Nanobody designs against a Desulfobacula polyketide cyclase

The target was a polyketide cyclase from Desulfobacula sp., possibly one domain of the full protein. Its site lay mostly on beta strands, with a few adjoining loop residues.

Target sequence: MILPFDDFLNKKNLYRFNSSFNIDAPLELIWNELINYKKWPDWCKGLQRIEPLDQFDHLQKGNNIRSVWKGALPYTIVVDAVVRDFIQYSFLSFAVTGDLYGEGRCYFLPSRDNTIINFIWNVSPTKLWMKMSSPFARSVFIENHDQIVEQAVTGFTRRIEQKLGFFMLNNLL

Starting nanobody: QVQLQESGGGLVQAGGSLRLSCAVSGITISNAYMYWYRQAPGKQRELVAIITDKGDTLYADSAKGRFTISRDNTKNTVYLQMDNLKPEDTAVYYCNADEEWDFYWGQGTQVTVSS

In silico complex, binder last:
């Protein structure tokens, strides 16, 4: 059970991130690459390590995964994520504990040969120094998060483009 | 306690129209992203339309040109106008609200399109 956000009295330590990505690839290709979390280190620069805490090898309901993230700042972020809702090719949600506490979800919209992913992620840092509520401390947290996300999206997009380009080349021959 | 109540489903002949509503209580949708999904028998639930908190809309190919998502923040309600309905649009339609801290699913409304 995910702990409720009863920490609403400390809203300055609570962050909502909402991102949309348009990837020029079919939904099934994008989904199949995304759920193969053991391959994430091949394209995700900020991800230093990822491992299951269970026996599952692809994202699925109940999958519990530990991951270690690092942006430009001289610290790492260690989180455990549990996949909650999992609707193939459509929706996934997860709950996060560890250095961050929160939840996230991805919405997948197929549009011709494109896929739009809407990623929404609510988090509260749990480390004492990350809980500082000054505008400077918030700015540092947001920038480090945004850098990690940008690196992940860039890497994923490149991975997908390579997979799609390879497929199209083989079909021309 | 947040509740999303879909309504407006039913039986309609091919080429007809239906307007679905998703009435939301327990949260205000003013800052929410609102989504319409559908699930046909034996198929995976799929996203058909998005409306952002700013009113920008996006549609799946299967819905584009035929479906229109809209919102009325004063009534705390989201709509899906479905025109030129086809038998393949037969599904349970679900709304989803993604508001600031959490997301919520409705219970769904059945749409049946006869040929």
């Amino acid at each position: 059970m995910i702990l409720p956000f009863d920490d609403f009295l400390n809203k300055k330590n609570l962050y909502r991130f909402n991102s949309s990505f348009n990837i020029d690839a079919p939904l099934e290709l994008i989904w199949n690459e995304l759920i193969n979390y053991k391959k994430w280190p091949d394209w995700c620069k900020g991800l230093q390590r990822i491992e299951p805490l269970d026996q599952f090898d692809h994202l699925q309901k109940g999958n519990n995964i530990r991951s270690v993230w690092k942006g430009a700042l001289p610290y790492t972020i260690v989180v455990d994520a549990v996949v909650r809702d999992f609707i193939q090719y459509s929706f996934l949600s997860f709950a996060v504990t560890g250095d961050l506490y929160g939840e996230g979800r991805c919405y997948f919209l197929p549009s011709r040969d494109n896929t739009i992913i809407n990623f929404i992620w609510n988090v509260s840092p749990t480390k004492l120094w990350m809980k500082m509520s000054s505008p400077f401390a918030r700015s540092v947290f947001i920038e480090n998060h945004d850098q990690i996300v940008e690196q992940a999206v860039t890497g994923f997009t490149r991975r997908i483009e390579q997979k799609l380009g390879f497929f199209m080349l083989n079909n021309l021959l | 306690q947040v509740q999303l109540q879909e309504s407006g489903g039913g039986l309609v002949q091919a080429g007809g129209s239906l307007r679905l509503s998703c009435a939301v209580s327990g949260i205000t949708i003013s800052n929410a992203y609102m989504y319409w999904y559908r699930q046909a028998p034996g198929k995976q639930r799929e996203l058909v339309a998005i409306i952002t908190d700013k009113g920008d809309t996006l549609y799946a190919d299967s819905a584009k040109g035929r479906f229109t998502i809209s919102r009325d923040n004063t009534k705390n309600t989201v709509y899906l106008q479905m025109d030129n309905l086809k038998p393949e649009d037969t599904a349970v339609y679900y709304c989803n609200a993604d508001e600031e801290w959490d997301f919520y699913w409705g219970q769904g409304t059945q749409v049946t399109v006869s040929s």

All structures and binding verdicts here were computed, and none was measured. Numbering ran sequentially along each chain, without an antibody scheme. Each design mutated the current lead, initially the starting nanobody, and was compared with it. Mutated positions always refer to the binder.

The first design combined N to D at position 31 and E to D at position 100. Predicted binding was severely impaired, with no reliable pose. In CDR1, N31 had only grazed target R16, while E100 in CDR3 had rested against it and made backbone hydrogen bonds to target R16 and N122. Aspartate keeps glutamate's charge on a shorter arm, but neither mutation could be singled out.

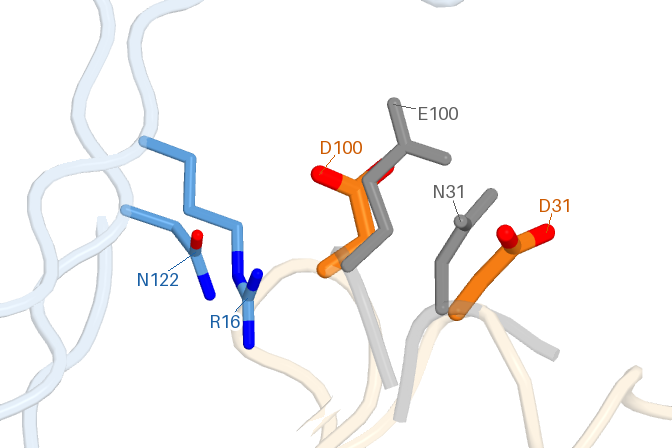
N to D at 31 and E to D at 100, overlaid on the lead's pose near target R16 and N122, with old side chains gray, new ones orange and target residues blue. In every panel, a dashed line is a polar contact in that particular model; only those that persist from model to model count as bonds in the text.

With Y to T at position 35, the computed verdict was a large impairment. No dependable pose emerged. This CDR1 tyrosine had lain against target Y107 and hydrogen-bonded to target N118. Threonine retains a hydroxyl but probably lacked the reach for either job.

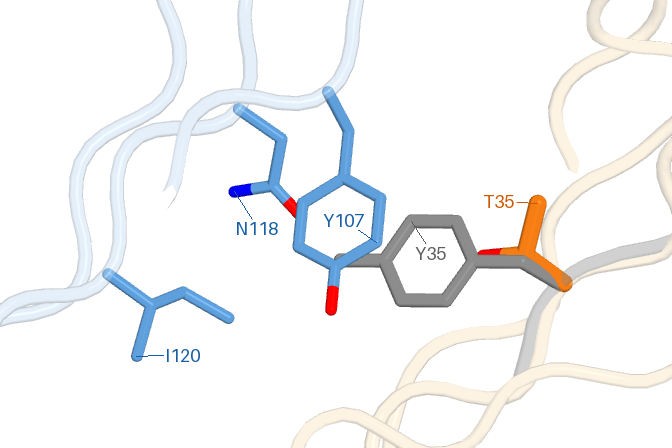
Y to T at 35, overlaid on the lead's pose near target Y107, N118 and I120.

Next came Y to W at position 59 with F to S at position 103; the modelled verdict was strongly detrimental. The complex could not be placed with confidence. Y59 in CDR2 had merely brushed target L109 and P110, whereas F103 in CDR3 had covered target F91, S93 and R105. Losing that ring was a plausible cost, though the bulkier tryptophan may have contributed.

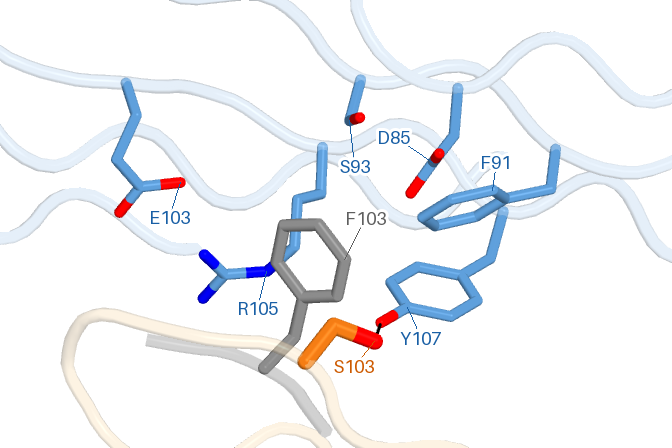
F to S at 103, with target F91, S93 and R105.

Changing Y to S at position 33 and L to M at position 58 increased predicted affinity. In CDR1, S33 hydrogen-bonded to target N18, where the tyrosine had packed. In CDR2, the flexible methionine kept leucine's hydrophobic contact with target I116. Binder W105 lost contact with target F91. The credit could not be divided, and both mutations entered the current lead.

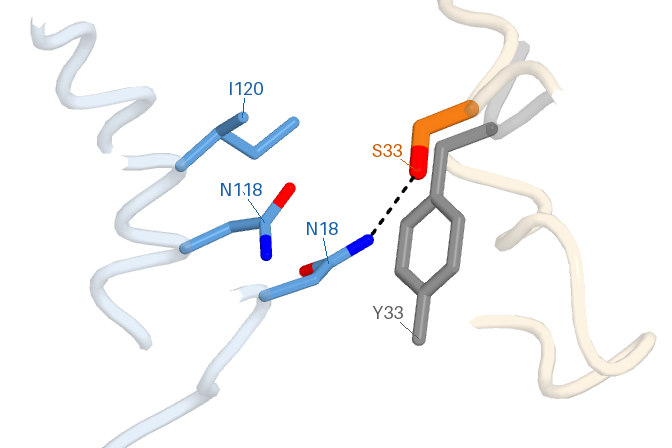
Y to S at 33, with target N18, N118 and I120.

A design with D to E at position 102 and F to L at position 103 was predicted to bind worse than the current lead. E102 no longer sat by the like charge of target E103, and only grazed target R105. L103 held target F91 and R105 but lost target D85 and S93, suggesting that leucine covered this patch less well than a flat ring.

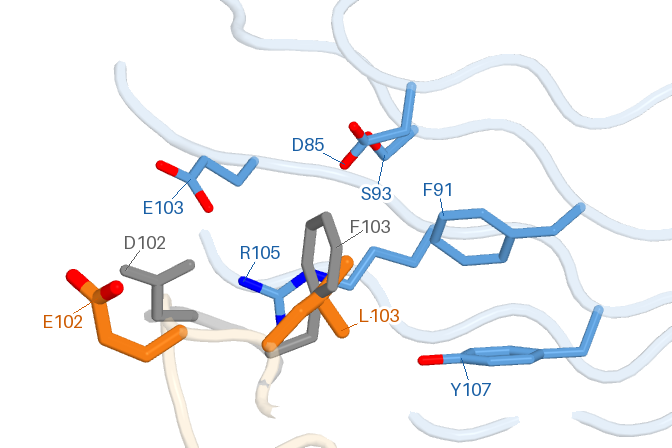
D to E at 102 and F to L at 103, with target D85, F91, S93, E103 and R105.

Under Y to R at position 35 and Y to Q at position 59, modelled binding was badly impaired. No credible pose was found. Y59 had scarcely met target L109, so suspicion fell on losing Y35 and its hold on target Y107 and N118. Arginine has length but no aromatic ring.

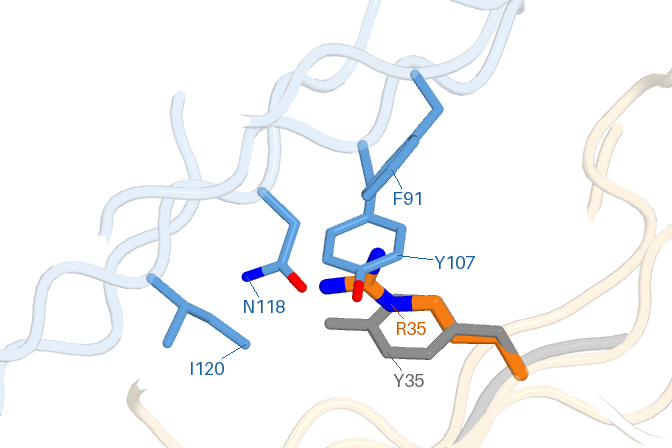
Y to R at 35, overlaid on the lead's pose near target F91, Y107 and N118.

For D to Y at position 53, the prediction was an impairment. Both side chains at this CDR2 position only skimmed target N18. Binder S33 lost its hydrogen bond to that residue, while the backbone of binder D102 gained one to target R105. These shifts did not clearly explain the result.

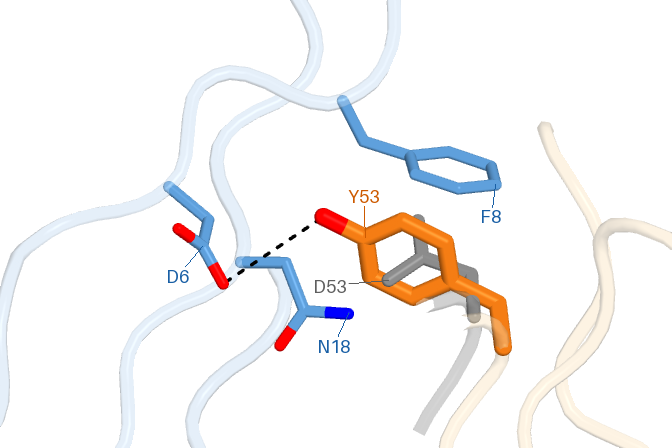
D to Y at 53, with target D6, F8 and N18.

The mutation E to G at position 100 was computed to be beneficial. Glycine gave up a salt bridge with target R16 but kept the backbone hydrogen bonds to target R105 and N122, and binder W101 gained its own to target R105. Although binder D61 lost hydrogen bonds to target S111 and R112, glycine's freedom may have let CDR3 settle better against the strands. This design became the current lead.

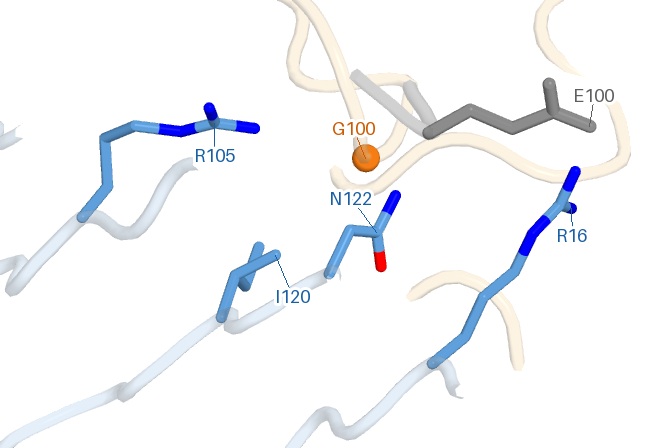
E to G at 100, with target R16, R105 and N122.

Together, D to L at position 53 and D to Q at position 102 left predicted affinity about the same. L53 made no lasting contact, while the neutral Q102 hydrogen-bonded to target E103. Binder S33 and W101 lost hydrogen bonds to target N18 and R105, respectively, so gains and losses may have cancelled. Neither mutation was kept.

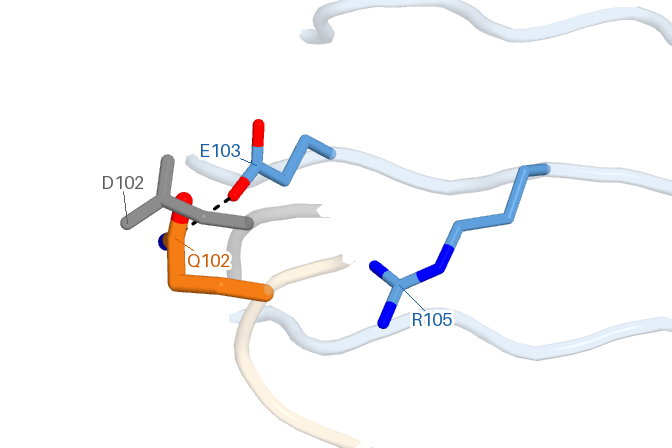
D to Q at 102, with target E103 and R105.

Against the current lead, a design with D to R at position 102 and F to S at position 103 bound worse in the model. R102 formed a salt bridge with target E103 but also approached the positive target R84. S103 touched target R105 and hydrogen-bonded to target Y107, yet left target D85, F91 and S93 uncovered. The new polar contacts apparently could not replace the ring.

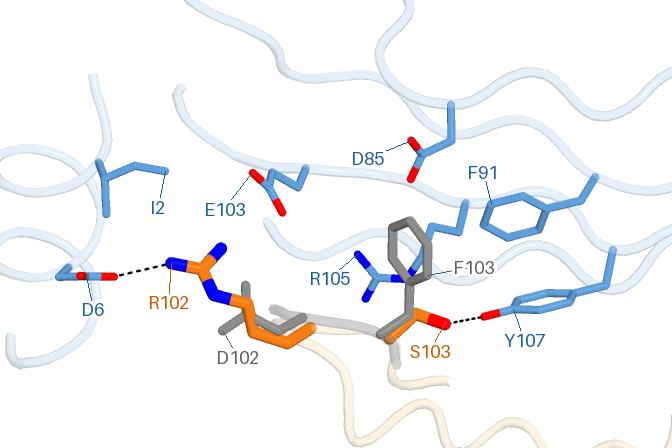
D to R at 102 and F to S at 103, with target D85, F91, E103, R105 and Y107.

Predicted binding under D to P at position 98 was greatly impaired, and no trustworthy pose remained. This CDR3 aspartate had formed a salt bridge with target R105, hydrogen-bonded to target Y107 and packed against both that tyrosine and target I120. Proline offers no carboxylate and constrains the backbone, and either could have mattered.

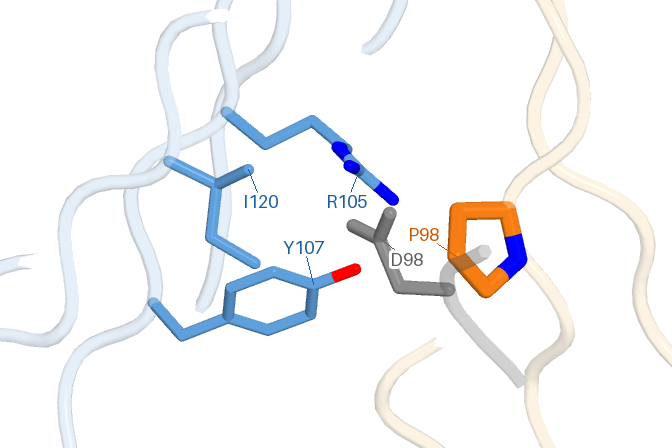
D to P at 98, with target R105, Y107 and I120.

When G to S at position 100 was introduced, the modelled verdict was an impairment. The backbone there bonded to target R16 and N122 instead of R105 and N122, and binder W101 also lost its bond to target R105. Binder D98 gained a salt bridge with target R16, but even a small side chain seemed to shift the loop unfavorably.

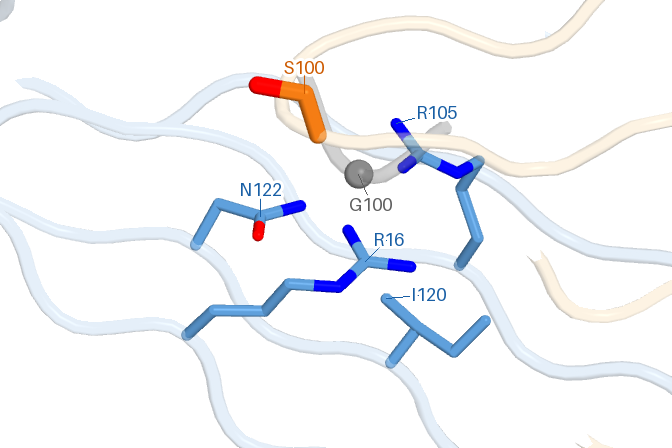
G to S at 100, with target R16, R105 and N122.

Another design paired S to Y at position 33 with W to D at position 101; the computed verdict was beneficial. The restored Y33 packed against target N18 and N118. The tryptophan had rested on target L14, Y101, G102 and N122, with a backbone bond to target R105. D101 instead formed a salt bridge with target R16 and a backbone bond to target N122. Charge pairing plausibly helped, though neither mutation was tested alone. Both passed into the current lead.

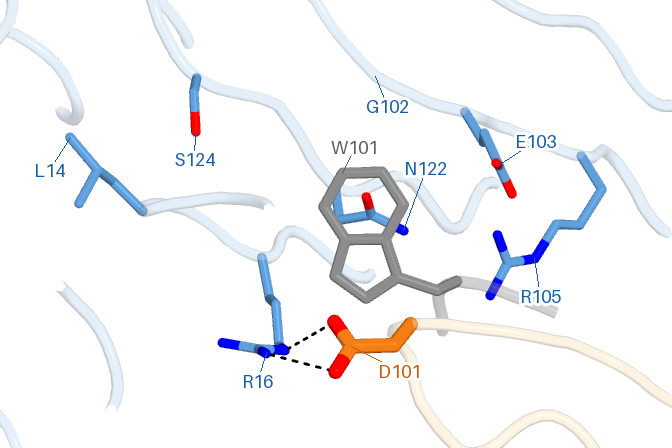
W to D at 101, with target L14, R16, R105 and N122.

Reverting G to E at position 100 decreased predicted affinity. E100 kept the backbone bonds to target R105 and N122 and added one to target R16, but binder D101 lost its bond to target N122. This again suggested that the loop fitted best without a side chain here.

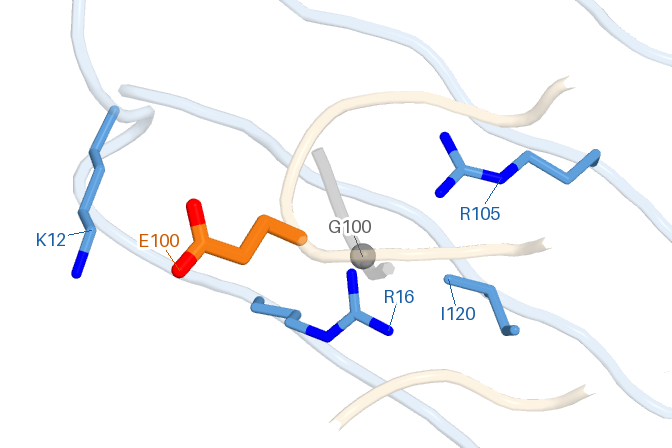
G to E at 100, with target R16, R105 and I120.

With N to Q at position 96 and G to D at position 100, the design was expected to bind far worse than the current lead. In CDR3, the longer Q96 still touched target Y107 but lost asparagine's hydrogen bond to it. D100 gained a salt bridge with target R16, yet also sat beside the acidic binder D101. Framework residues Y37 and L47 lost contacts with target Y107 and F108, respectively, hinting at wider disruption.

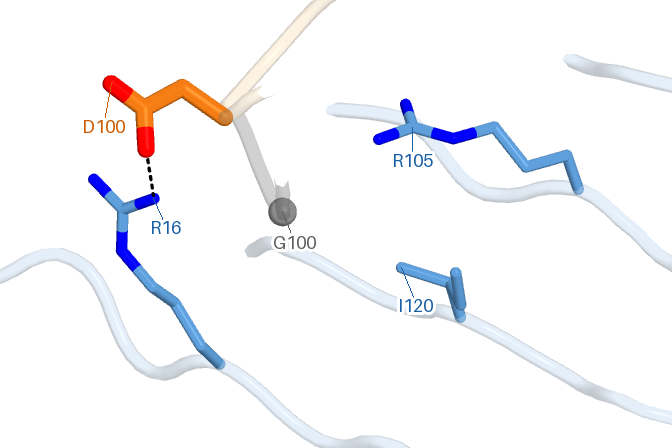
G to D at 100, with target R16, R105 and I120.

Under Y to I at position 33 and Y to G at position 35, computed binding was heavily impaired. The nanobody adopted a different pose, with I33 against target Y107 instead of N18 and N118, and G35 making no stable contact. As with threonine and arginine, removing the Y35 ring probably cost an anchor.

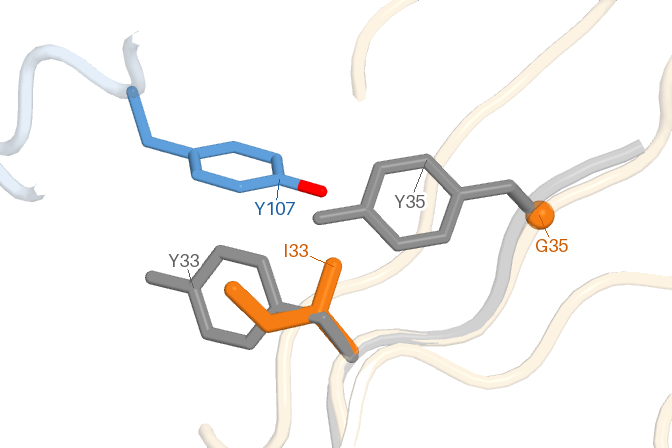
Y to I at 33 and Y to G at 35, near target Y107, with the earlier binder overlaid on the variant's pose.

For N to M at position 96 with G to F at position 100, the predicted verdict was a large impairment. M96 packed against target F91 and Y107 but lost the hydrogen bond to the latter. F100 kept its backbone bonds and reached target N18 and I120, while binder Y33 lost contact with target N18. The added bulk may have displaced existing contacts, though the two effects were inseparable.

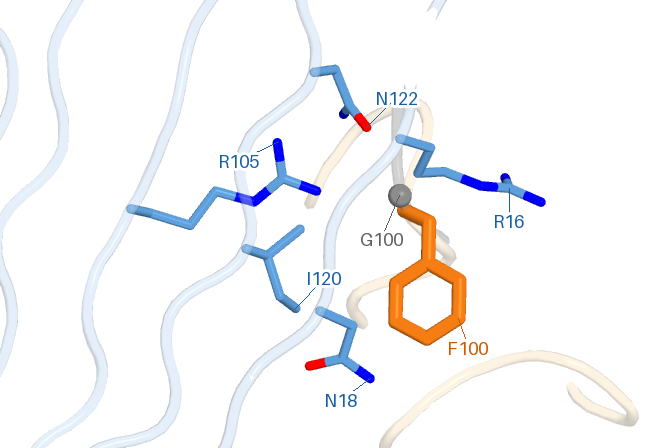
G to F at 100, with target N18, R105, I120 and N122.

The pairing of D to F at position 101 and F to Y at position 103 was modelled as detrimental. F101 lay against target F8, L14 and R16 but could not form the salt bridge with R16. Y103 kept the ring's packing and added hydrogen bonds to target D85 and S93. The lost charge pair seemed the likelier cause, although this was not isolated.

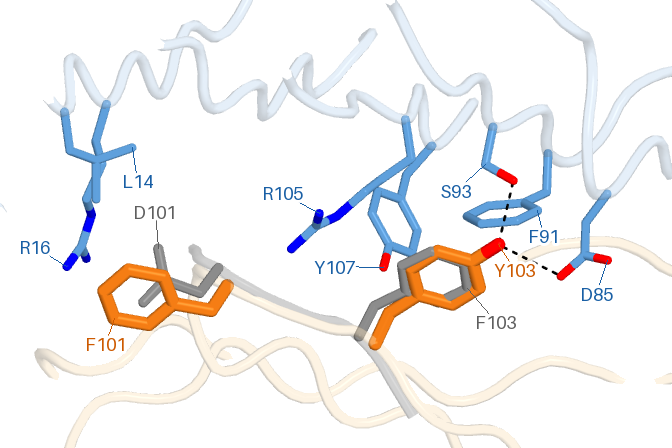
D to F at 101 and F to Y at 103, with target L14, R16, D85, F91 and S93.

The best design overall carried L to M at position 58, E to G at position 100 and W to D at position 101, with position 33 back at tyrosine. It was predicted to bind far better than the start, through a confidently modelled interface.

Final nanobody: QVQLQESGGGLVQAGGSLRLSCAVSGITISNAYMYWYRQAPGKQRELVAIITDKGDTMYADSAKGRFTISRDNTKNTVYLQMDNLKPEDTAVYYCNADEGDDFYWGQGTQVTVSS

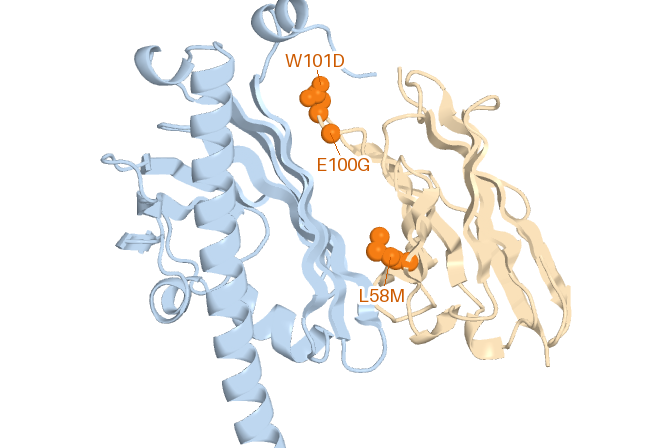
The final complex, with the target pale blue, the binder pale orange and side chains differing from the start as orange spheres.

The predictions favored a binder built around target Y107, with tyrosine at 35, asparagine at 96 and aspartate at 98, the last also pairing with target R105. They favored phenylalanine at 103 over target F91, glycine at 100 for backbone bonding to target R105 and N122, and aspartate at 101 facing target R16. Of these, 96, 101 and 103 changed only alongside other mutations, making their roles less certain. Methionine at 58 covered target I116, and the untested framework residues Y37, R45, L47 and W105 held the surface around target I87, S90, F91 and L109. The predictions argued against replacing the ring at 35, shrinking the one at 103, placing proline at 98 or adding a side chain at 100, even when a mutation brought a new salt bridge or hydrogen bond.